# Tuning a nanobody against a RimI-like acetylase

The target is a bacterial enzyme resembling RimI, the acetylase of ribosomal protein S18. The site spans a helical stretch, neighbouring strands and nearby loops, and the binder is a 125-residue nanobody. Every structure and outcome described here is computed, not measured.

Target sequence: MHDHVTTGFALRPARLDDIDGIFHVRTSVRENALSLDALAALGITPASIAQMVQDAPCAWVACDGPTVVGFSMVDLDEGALFAAFVLPSHEGRGIGKALVAPAEHALFARHPVAWLETARGSRAEGFYRRLGWGQASDIGGGDIRLEKQRP

Starting nanobody: EVQLVESGGGLVEAGGSLRLSCVASGLTSSLKFMAWFRQVPGQEREFVSHIVWDTGSTYYADSVKGRFTISRDNAKNAMYLQMNELKPDDTAVYYCAAVQKYILLVKSPKNYDFWGQGTQVTVSS

Backbone model:
Amino acid sequence: MHDHVTTGFALRPARLDDIDGIFHVRTSVRENALSLDALAALGITPASIAQMVQDAPCAWVACDGPTVVGFSMVDLDEGALFAAFVLPSHEGRGIGKALVAPAEHALFARHPVAWLETARGSRAEGFYRRLGWGQASDIGGGDIRLEKQRP
Amino acid sequence: EVQLVESGGGLVEAGGSLRLSCVASGLTSSLKFMAWFRQVPGQEREFVSHIVWDTGSTYYADSVKGRFTISRDNAKNAMYLQMNELKPDDTAVYYCAAVQKYILLVKSPKNYDFWGQGTQVTVSS
Repeated sequence: MHDHVTTGFALRPARLDDIDGIFHVRTSVRENALSLDALAALGITPASIAQMVQDAPCAWVACDGPTVVGFSMVDLDEGALFAAFVLPSHEGRGIGKALVAPAEHALFARHPVAWLETARGSRAEGFYRRLGWGQASDIGGGDIRLEKQRP
Repeated sequence: EVQLVESGGGLVEAGGSLRLSCVASGLTSSLKFMAWFRQVPGQEREFVSHIVWDTGSTYYADSVKGRFTISRDNAKNAMYLQMNELKPDDTAVYYCAAVQKYILLVKSPKNYDFWGQGTQVTVSS
């Protein structure tokens, strides 16, 4: 378990105490927000996320003191960066980059190529491209797939 | 092990309806998701719909939303797909899929561990 403190926040693997904070972040973002009901329809619930966190090193949190202010998650079997979100109040501080780094490490331990999906032309696309994600392909519905090679 | 058997496929005219069934057997007590996928020869399996096994929450591909309804009967370990307003583009082999762990990317075939052998649906114009 690695704690990494940068720029006024602590970075670490997610644990069961973080689940409520993860859902708070996920439902509080300005772009790509989803309600709890929309998440539940996809099978994403406190119980399911708790089980995943217990079963594998698939999620990380950024904390400002006791408060979860960002998180990332991977699908280790798919080789995908599934989520990286930061509370609006904490944007622009390098937290997103810090959250993606351990996610990439976990993905590249298993896969020579990792991928993600994001909206074409979004702020998220720009963010990921600055982190070295590219090889864009159109997946329909205004979404694209980006890839990154193991360094 | 979980075994899945699909049934209910057939030939139907455009605009018609069919109801597919999938019965699960074996170690079914720990199922988390069940889903329908479909495949046209020469193409990858396409996500159709899934159901969260314990809550009954459902999710649909855009191409079938409003026309198809997934449901479950936990007592029979069965999942159903009611397909209404069928179009020629719905012609495919339909597969039942299941998994005993929570997954994030529910539309990806790679995340489902158990598969039926498929049932053919053919929609004539």

Numbering is sequential along each chain and follows no antibody scheme. Each mutant is built on the running best. Swapped residues always belong to the binder, and the partners they touch belong to the target.

## CDR3 and the surface around target F82

The first mutant pairs Y102F with L105A in CDR3. Y102 rests against target S48 and Q51, and L105 against D75, E78, F82 and W115. The predicted consequence for complex formation is a loss. F102 keeps its partners and adds M52, but A105 only grazes D75 and F82, so the missing leucine bulk is the likelier cause.

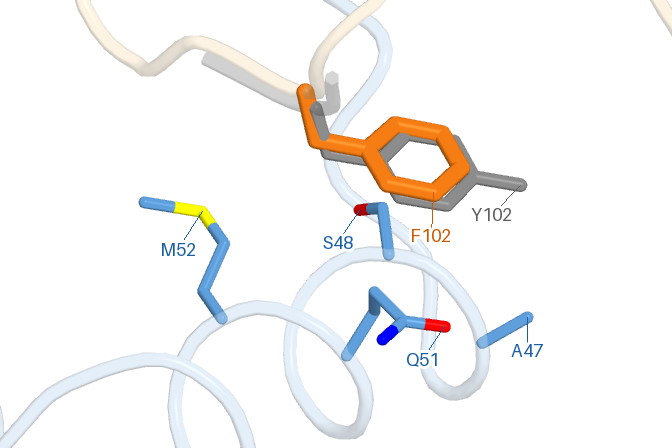
Y102F beside target S48, Q51 and M52, with the old side chain gray, the new one orange and target residues blue. Throughout, dashed lines are the polar contacts of just the one model drawn; the description keeps to bonds found in a majority of the models.

Next come F33Y in CDR1 and L104Y in CDR3. F33 lies on target G43, while L104 sits among M52, M73 and F82. Following these swaps, the target is expected to be bound worse than by the running best. Y33 adds a hydrogen bond to the G43 backbone, while Y104 keeps F82 but trades both methionines for I44. A large ring with a polar tip may fit that greasy recess poorly.

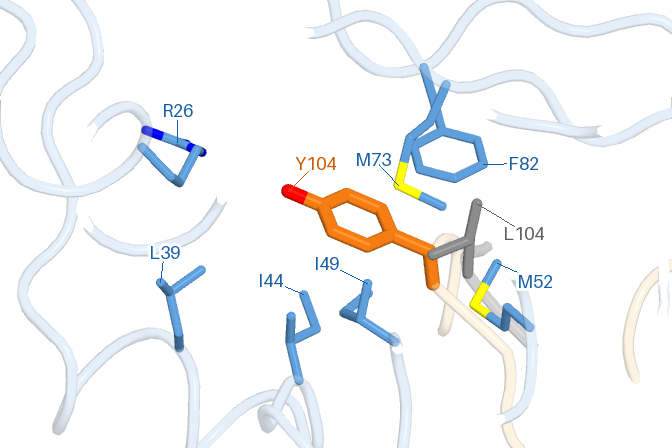
L104Y among target I44, M52, M73 and F82.

L104I and L105H replace both leucines that meet target F82. This mutant's modelled binding is weaker than that of the running best. I104 keeps the old partners and adds D75, whereas H105 hydrogen-bonds to D75 but loses F82. Either histidine's polarity or isoleucine's different branching could be responsible.

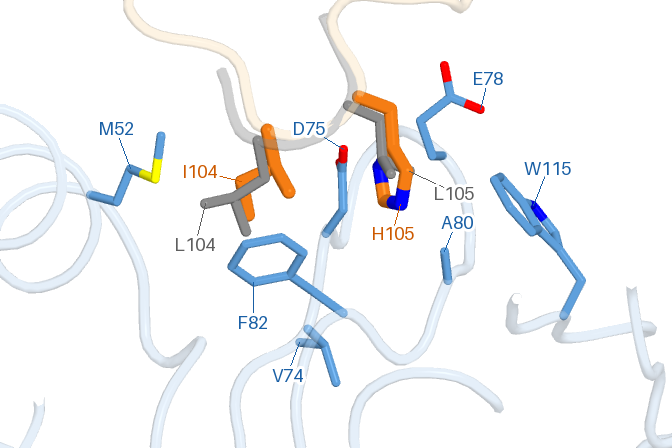
L104I and L105H with target M52, D75, E78, F82 and W115.

Another mutant combines F33Q, S57L, L104V and N111Y. F33 touches target G43, S57 in CDR2 brushes A40 and A41, L104 meets the methionines and F82, and N111 in CDR3 hydrogen-bonds to D75. The set sharply weakens predicted affinity. No reliable placement of the nanobody emerges, so contacts cannot show which swap is responsible.

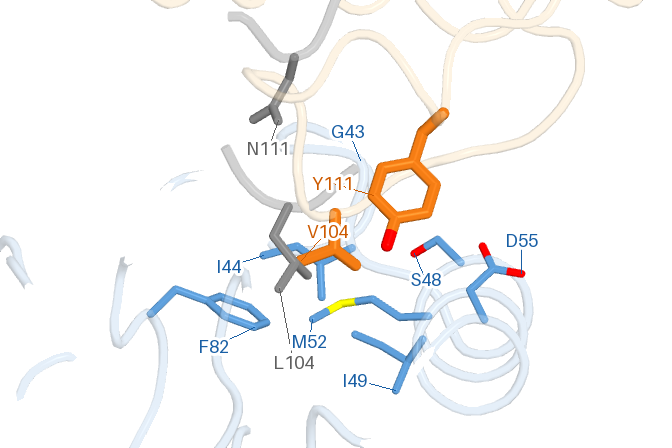
L104V and N111Y with target I44, I49, M52 and F82.

L105F and V106I alter adjacent CDR3 residues, of which L105 lies against target D75, E78, F82 and W115, and V106 against L42. With both applied, contact with the target is predicted to strengthen, and this mutant becomes the running best. F105 retains the leucine's partners and also reaches A80, while I106 stays on L42. The ring plausibly fills the space by F82 and W115 more completely, though neither swap is tested alone. The gain comes despite a lost salt bridge between binder K101 and target D77.

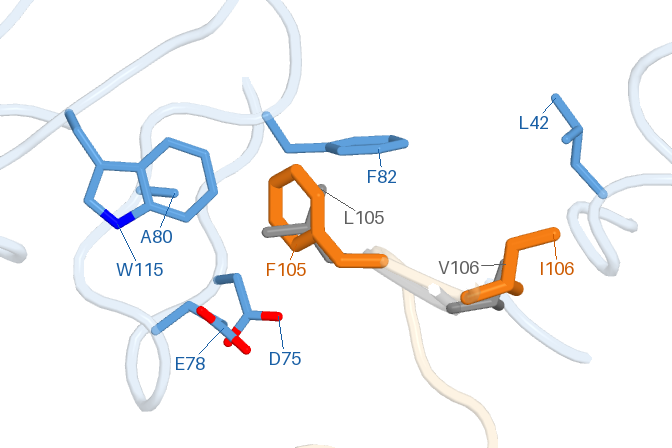
L105F and V106I with target L42, A80, F82 and W115.

F33W and F105V change the ring on target G43 and the ring just installed by A80 and F82. The computed effect on complex formation is a loss. W33 scarcely meets G43, and V105 gains a backbone hydrogen bond to D75 but gives up A80 and F82. Valine is probably too short to span this patch.

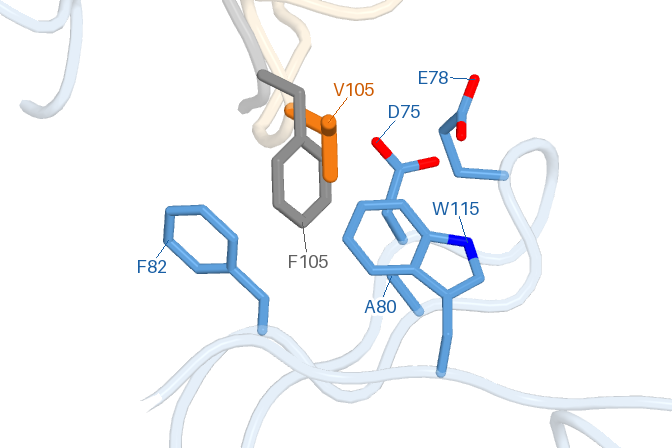
F105V with target D75, E78, A80, F82 and W115.

F33D, Y59W, Y102R and F105Y involve all three CDRs. The old residues touch, respectively, target G43, L42, the S48 and Q51 pair, and the patch around F82. After these swaps, the target is predicted to be bound far worse than by the running best. The complex has no dependable arrangement. Putting charges in place of two aromatic rings may be costly, but no contacts are available to confirm that.

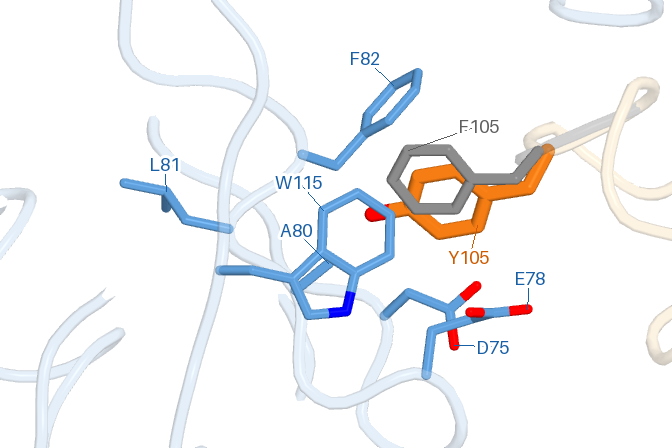
F105Y, laid onto the earlier design's pose, with target D75, A80, F82 and W115.

## The rim and the acidic edge around target E78

S57A and Q100D lie at the margin: S57 brushes target A40 and A41, and Q100 in CDR3 has no lasting partner. This mutant's predicted binding is on par with that of the running best, and it is not carried forward. A57 makes the same faint contact and D100 stays unengaged, which probably explains the indifference.

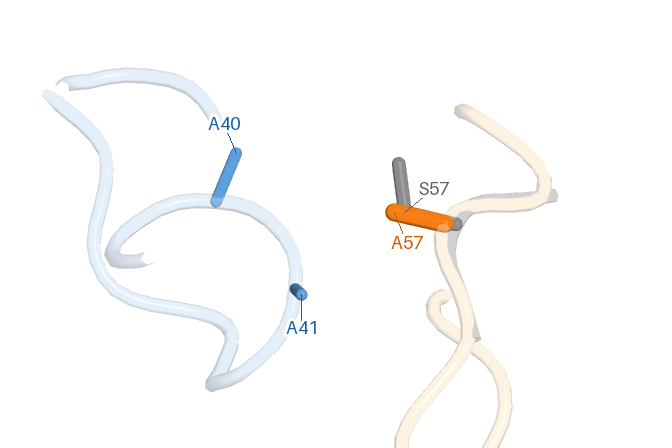
S57A next to target A40 and A41.

Y102V and S108R replace the tyrosine on target S48 and Q51 and a CDR3 serine that hydrogen-bonds to E78. Together they weaken modelled affinity. V102 keeps S48 but exchanges Q51 for M52. R108 forms a salt bridge with E78 and leans on W115, though it also nears the like-charged R145. Losing the ring, or adding that repulsion, may outweigh the new bridge.

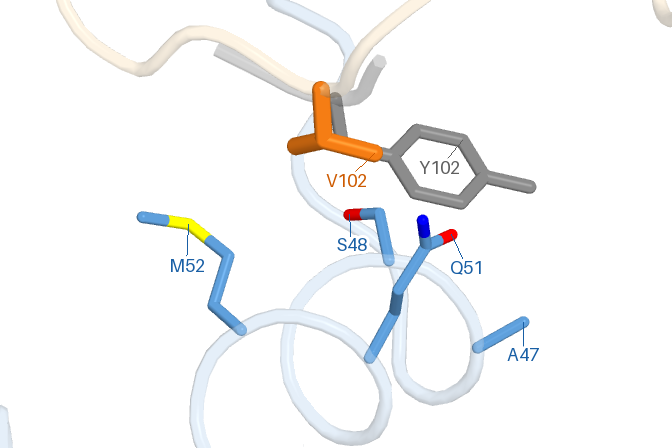
Y102V beside target S48, Q51 and M52.

S57A and S108R return, now with K110S and N111Q in CDR3. S57 skims target A40 and A41, S108 and N111 hydrogen-bond to E78, and K110 only grazes it. With these swaps applied, contact is expected to strengthen, and all four enter the running best. R108 forms salt bridges with E78 and E117 and rests on W115, still near R145. S110 hydrogen-bonds to E78, Q111 to both D75 and E78, and A57 remains marginal. This network of donors seems well matched to the target's carboxylates. Since S108R also appears in the previous loss, the credit goes to the combination.

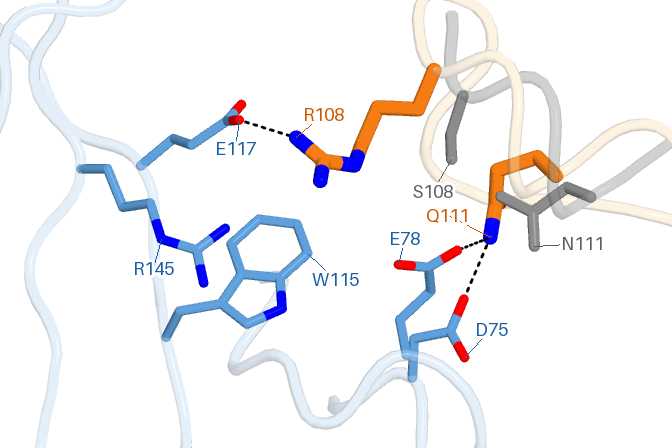
S108R and N111Q with target D75, E78, W115, E117 and R145.

The next mutant carries W53V, Q100E, F105G and R108S. W53 in CDR2 and Q100 have no stable partners, while F105 covers the target's F82 patch and R108 pairs with E78 and E117. The predicted consequence for complex formation is a large loss. None of the new residues holds a contact, and binder Q111 loses its hydrogen bond to D75. Removing two anchoring side chains at once is the likely explanation.

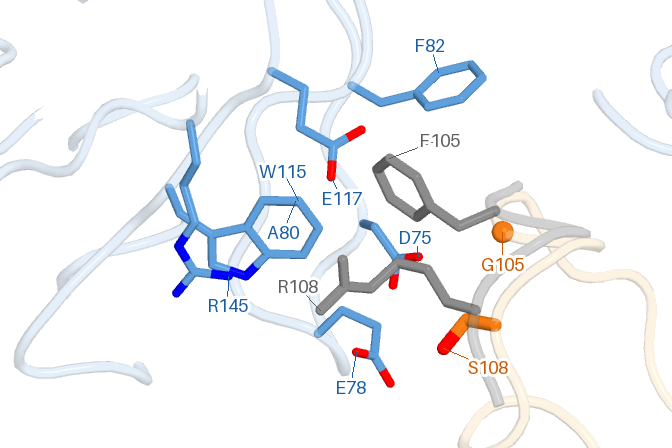
F105G and R108S with target E78, F82, W115 and E117.

## The CDR1 and CDR2 flank and the CDR3 core

F33G removes the ring lying on target G43, and T58Y enlarges a CDR2 residue that just brushes A41. Following these swaps, the target is predicted to be bound better than by the running best, so both are kept. G33 has no lasting contact and Y58 still only brushes A41, so the contacts do not explain the gain.

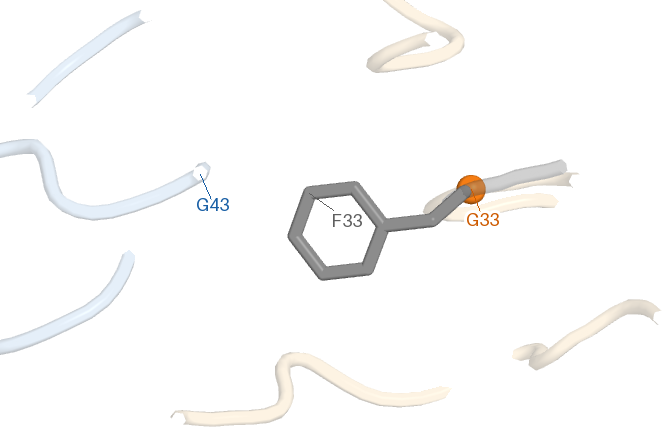
F33G near target G43.

R108Q and S110Y replace the arginine that pairs with target E78 and rests on W115, and the serine that hydrogen-bonds to E78. This mutant's computed binding is weaker than that of the running best. Q108 hydrogen-bonds to E117, and Y110 lies against E78 and W115. E78 thus loses both a salt bridge and a hydrogen bond, for which packing is probably a poor substitute.

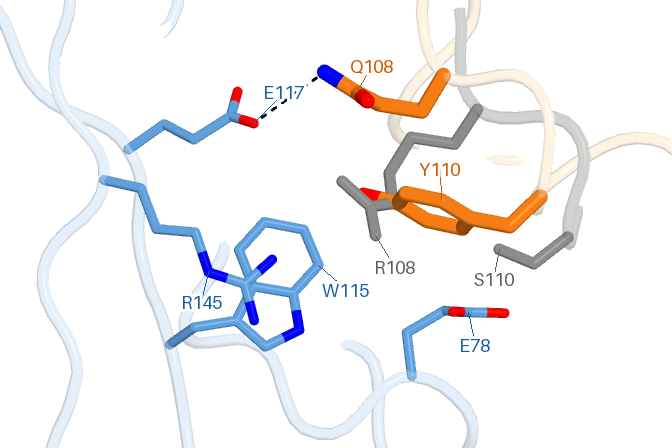
R108Q and S110Y with target E78, W115, E117 and R145.

H50L, Y58Q, Y102I and I106F all face the target's helical stretch. H50 and Y58 in CDR2 graze A41, Y102 meets S48 and Q51, and I106 meets L42. The combination greatly weakens predicted affinity. The nanobody cannot be placed with confidence, so crowding at L42 and loss of the Y102 ring are only possible explanations.

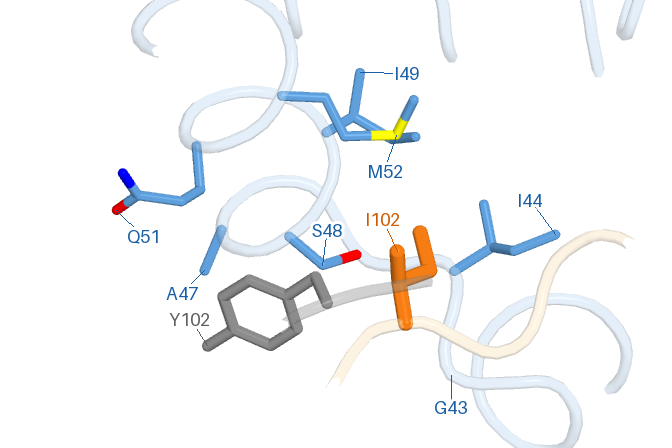
Y102I with target A47, S48, Q51 and M52.

Y58R and L104I change a residue skimming target A41 and the leucine nestled among M52, M73, D75 and F82. When they are applied, contact is expected to weaken markedly. R58 stays marginal, and I104 loses M73. Branching nearer the backbone may keep isoleucine from settling in, although so small a contact change does not fully account for the drop, and the new charge may contribute.

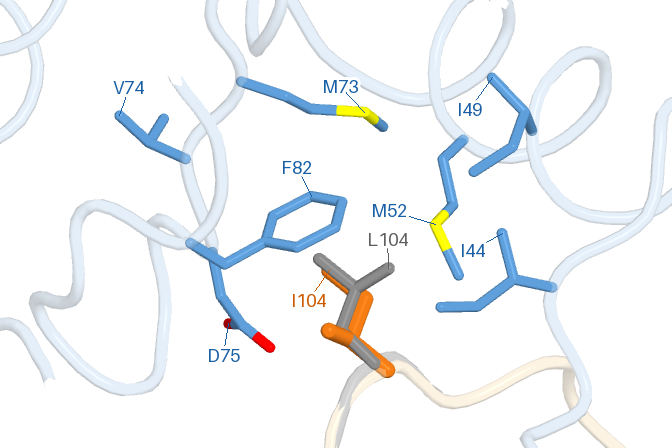
L104I among target M52, M73, D75 and F82.

L104I also appears with F105Y. L104 has the same partners as before, and F105 touches target D75, A80, F82 and W115. The modelled consequence for complex formation is a large loss. I104 again lets go of M73, while Y105 keeps the ring's partners and adds E78. The repeat casts suspicion on isoleucine, but burying a hydroxyl could carry its own cost.

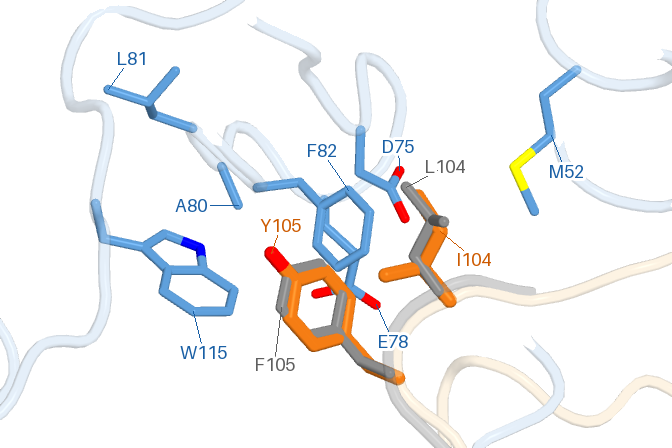
F105Y and L104I with target M52, D75, E78, A80, F82 and W115.

## The whole interface

The best design overall carries F33G, S57A, T58Y, L105F, V106I, S108R, K110S and N111Q. It is predicted to bind far better than the starting nanobody, and its interface is modelled with confidence.

Final nanobody: EVQLVESGGGLVEAGGSLRLSCVASGLTSSLKGMAWFRQVPGQEREFVSHIVWDTGAYYYADSVKGRFTISRDNAKNAMYLQMNELKPDDTAVYYCAAVQKYILFIKRPSQYDFWGQGTQVTVSS

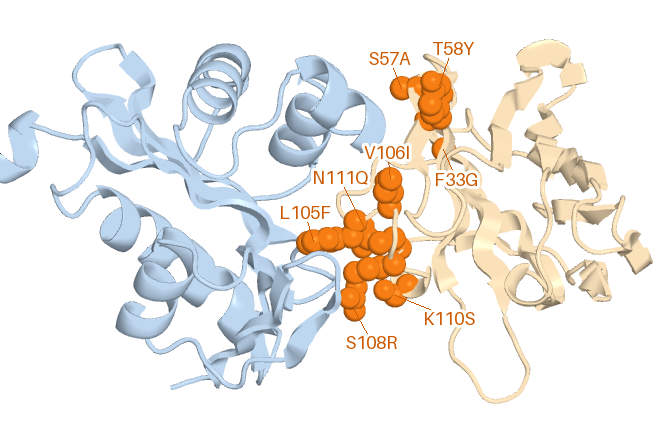
The final complex, with the target pale blue, the binder pale orange and side chains that differ from the start as orange spheres.

The predictions favor an interface carried by CDR3, with a nonpolar core. Binder position 104 does best as leucine, reaching target M52, M73 and F82, and 105 as phenylalanine, spanning A80, F82 and W115. Along the helical stretch, binder Y102 covers target S48 and Q51, while binder I106 and Y59 cover L42. At the acidic edge, they favor a positive charge backed by hydrogen-bond donors, with binder R108, S110 and Q111 gathered around target E78 and D75. Binder position 33 needs no ring, at least alongside Y58.

They disfavor small or polar residues at 105, isoleucine, valine or tyrosine at 104, replacing Y102, and giving up the polar bonds to target E78. Every mutant carries several swaps, so these preferences are inferred from combinations.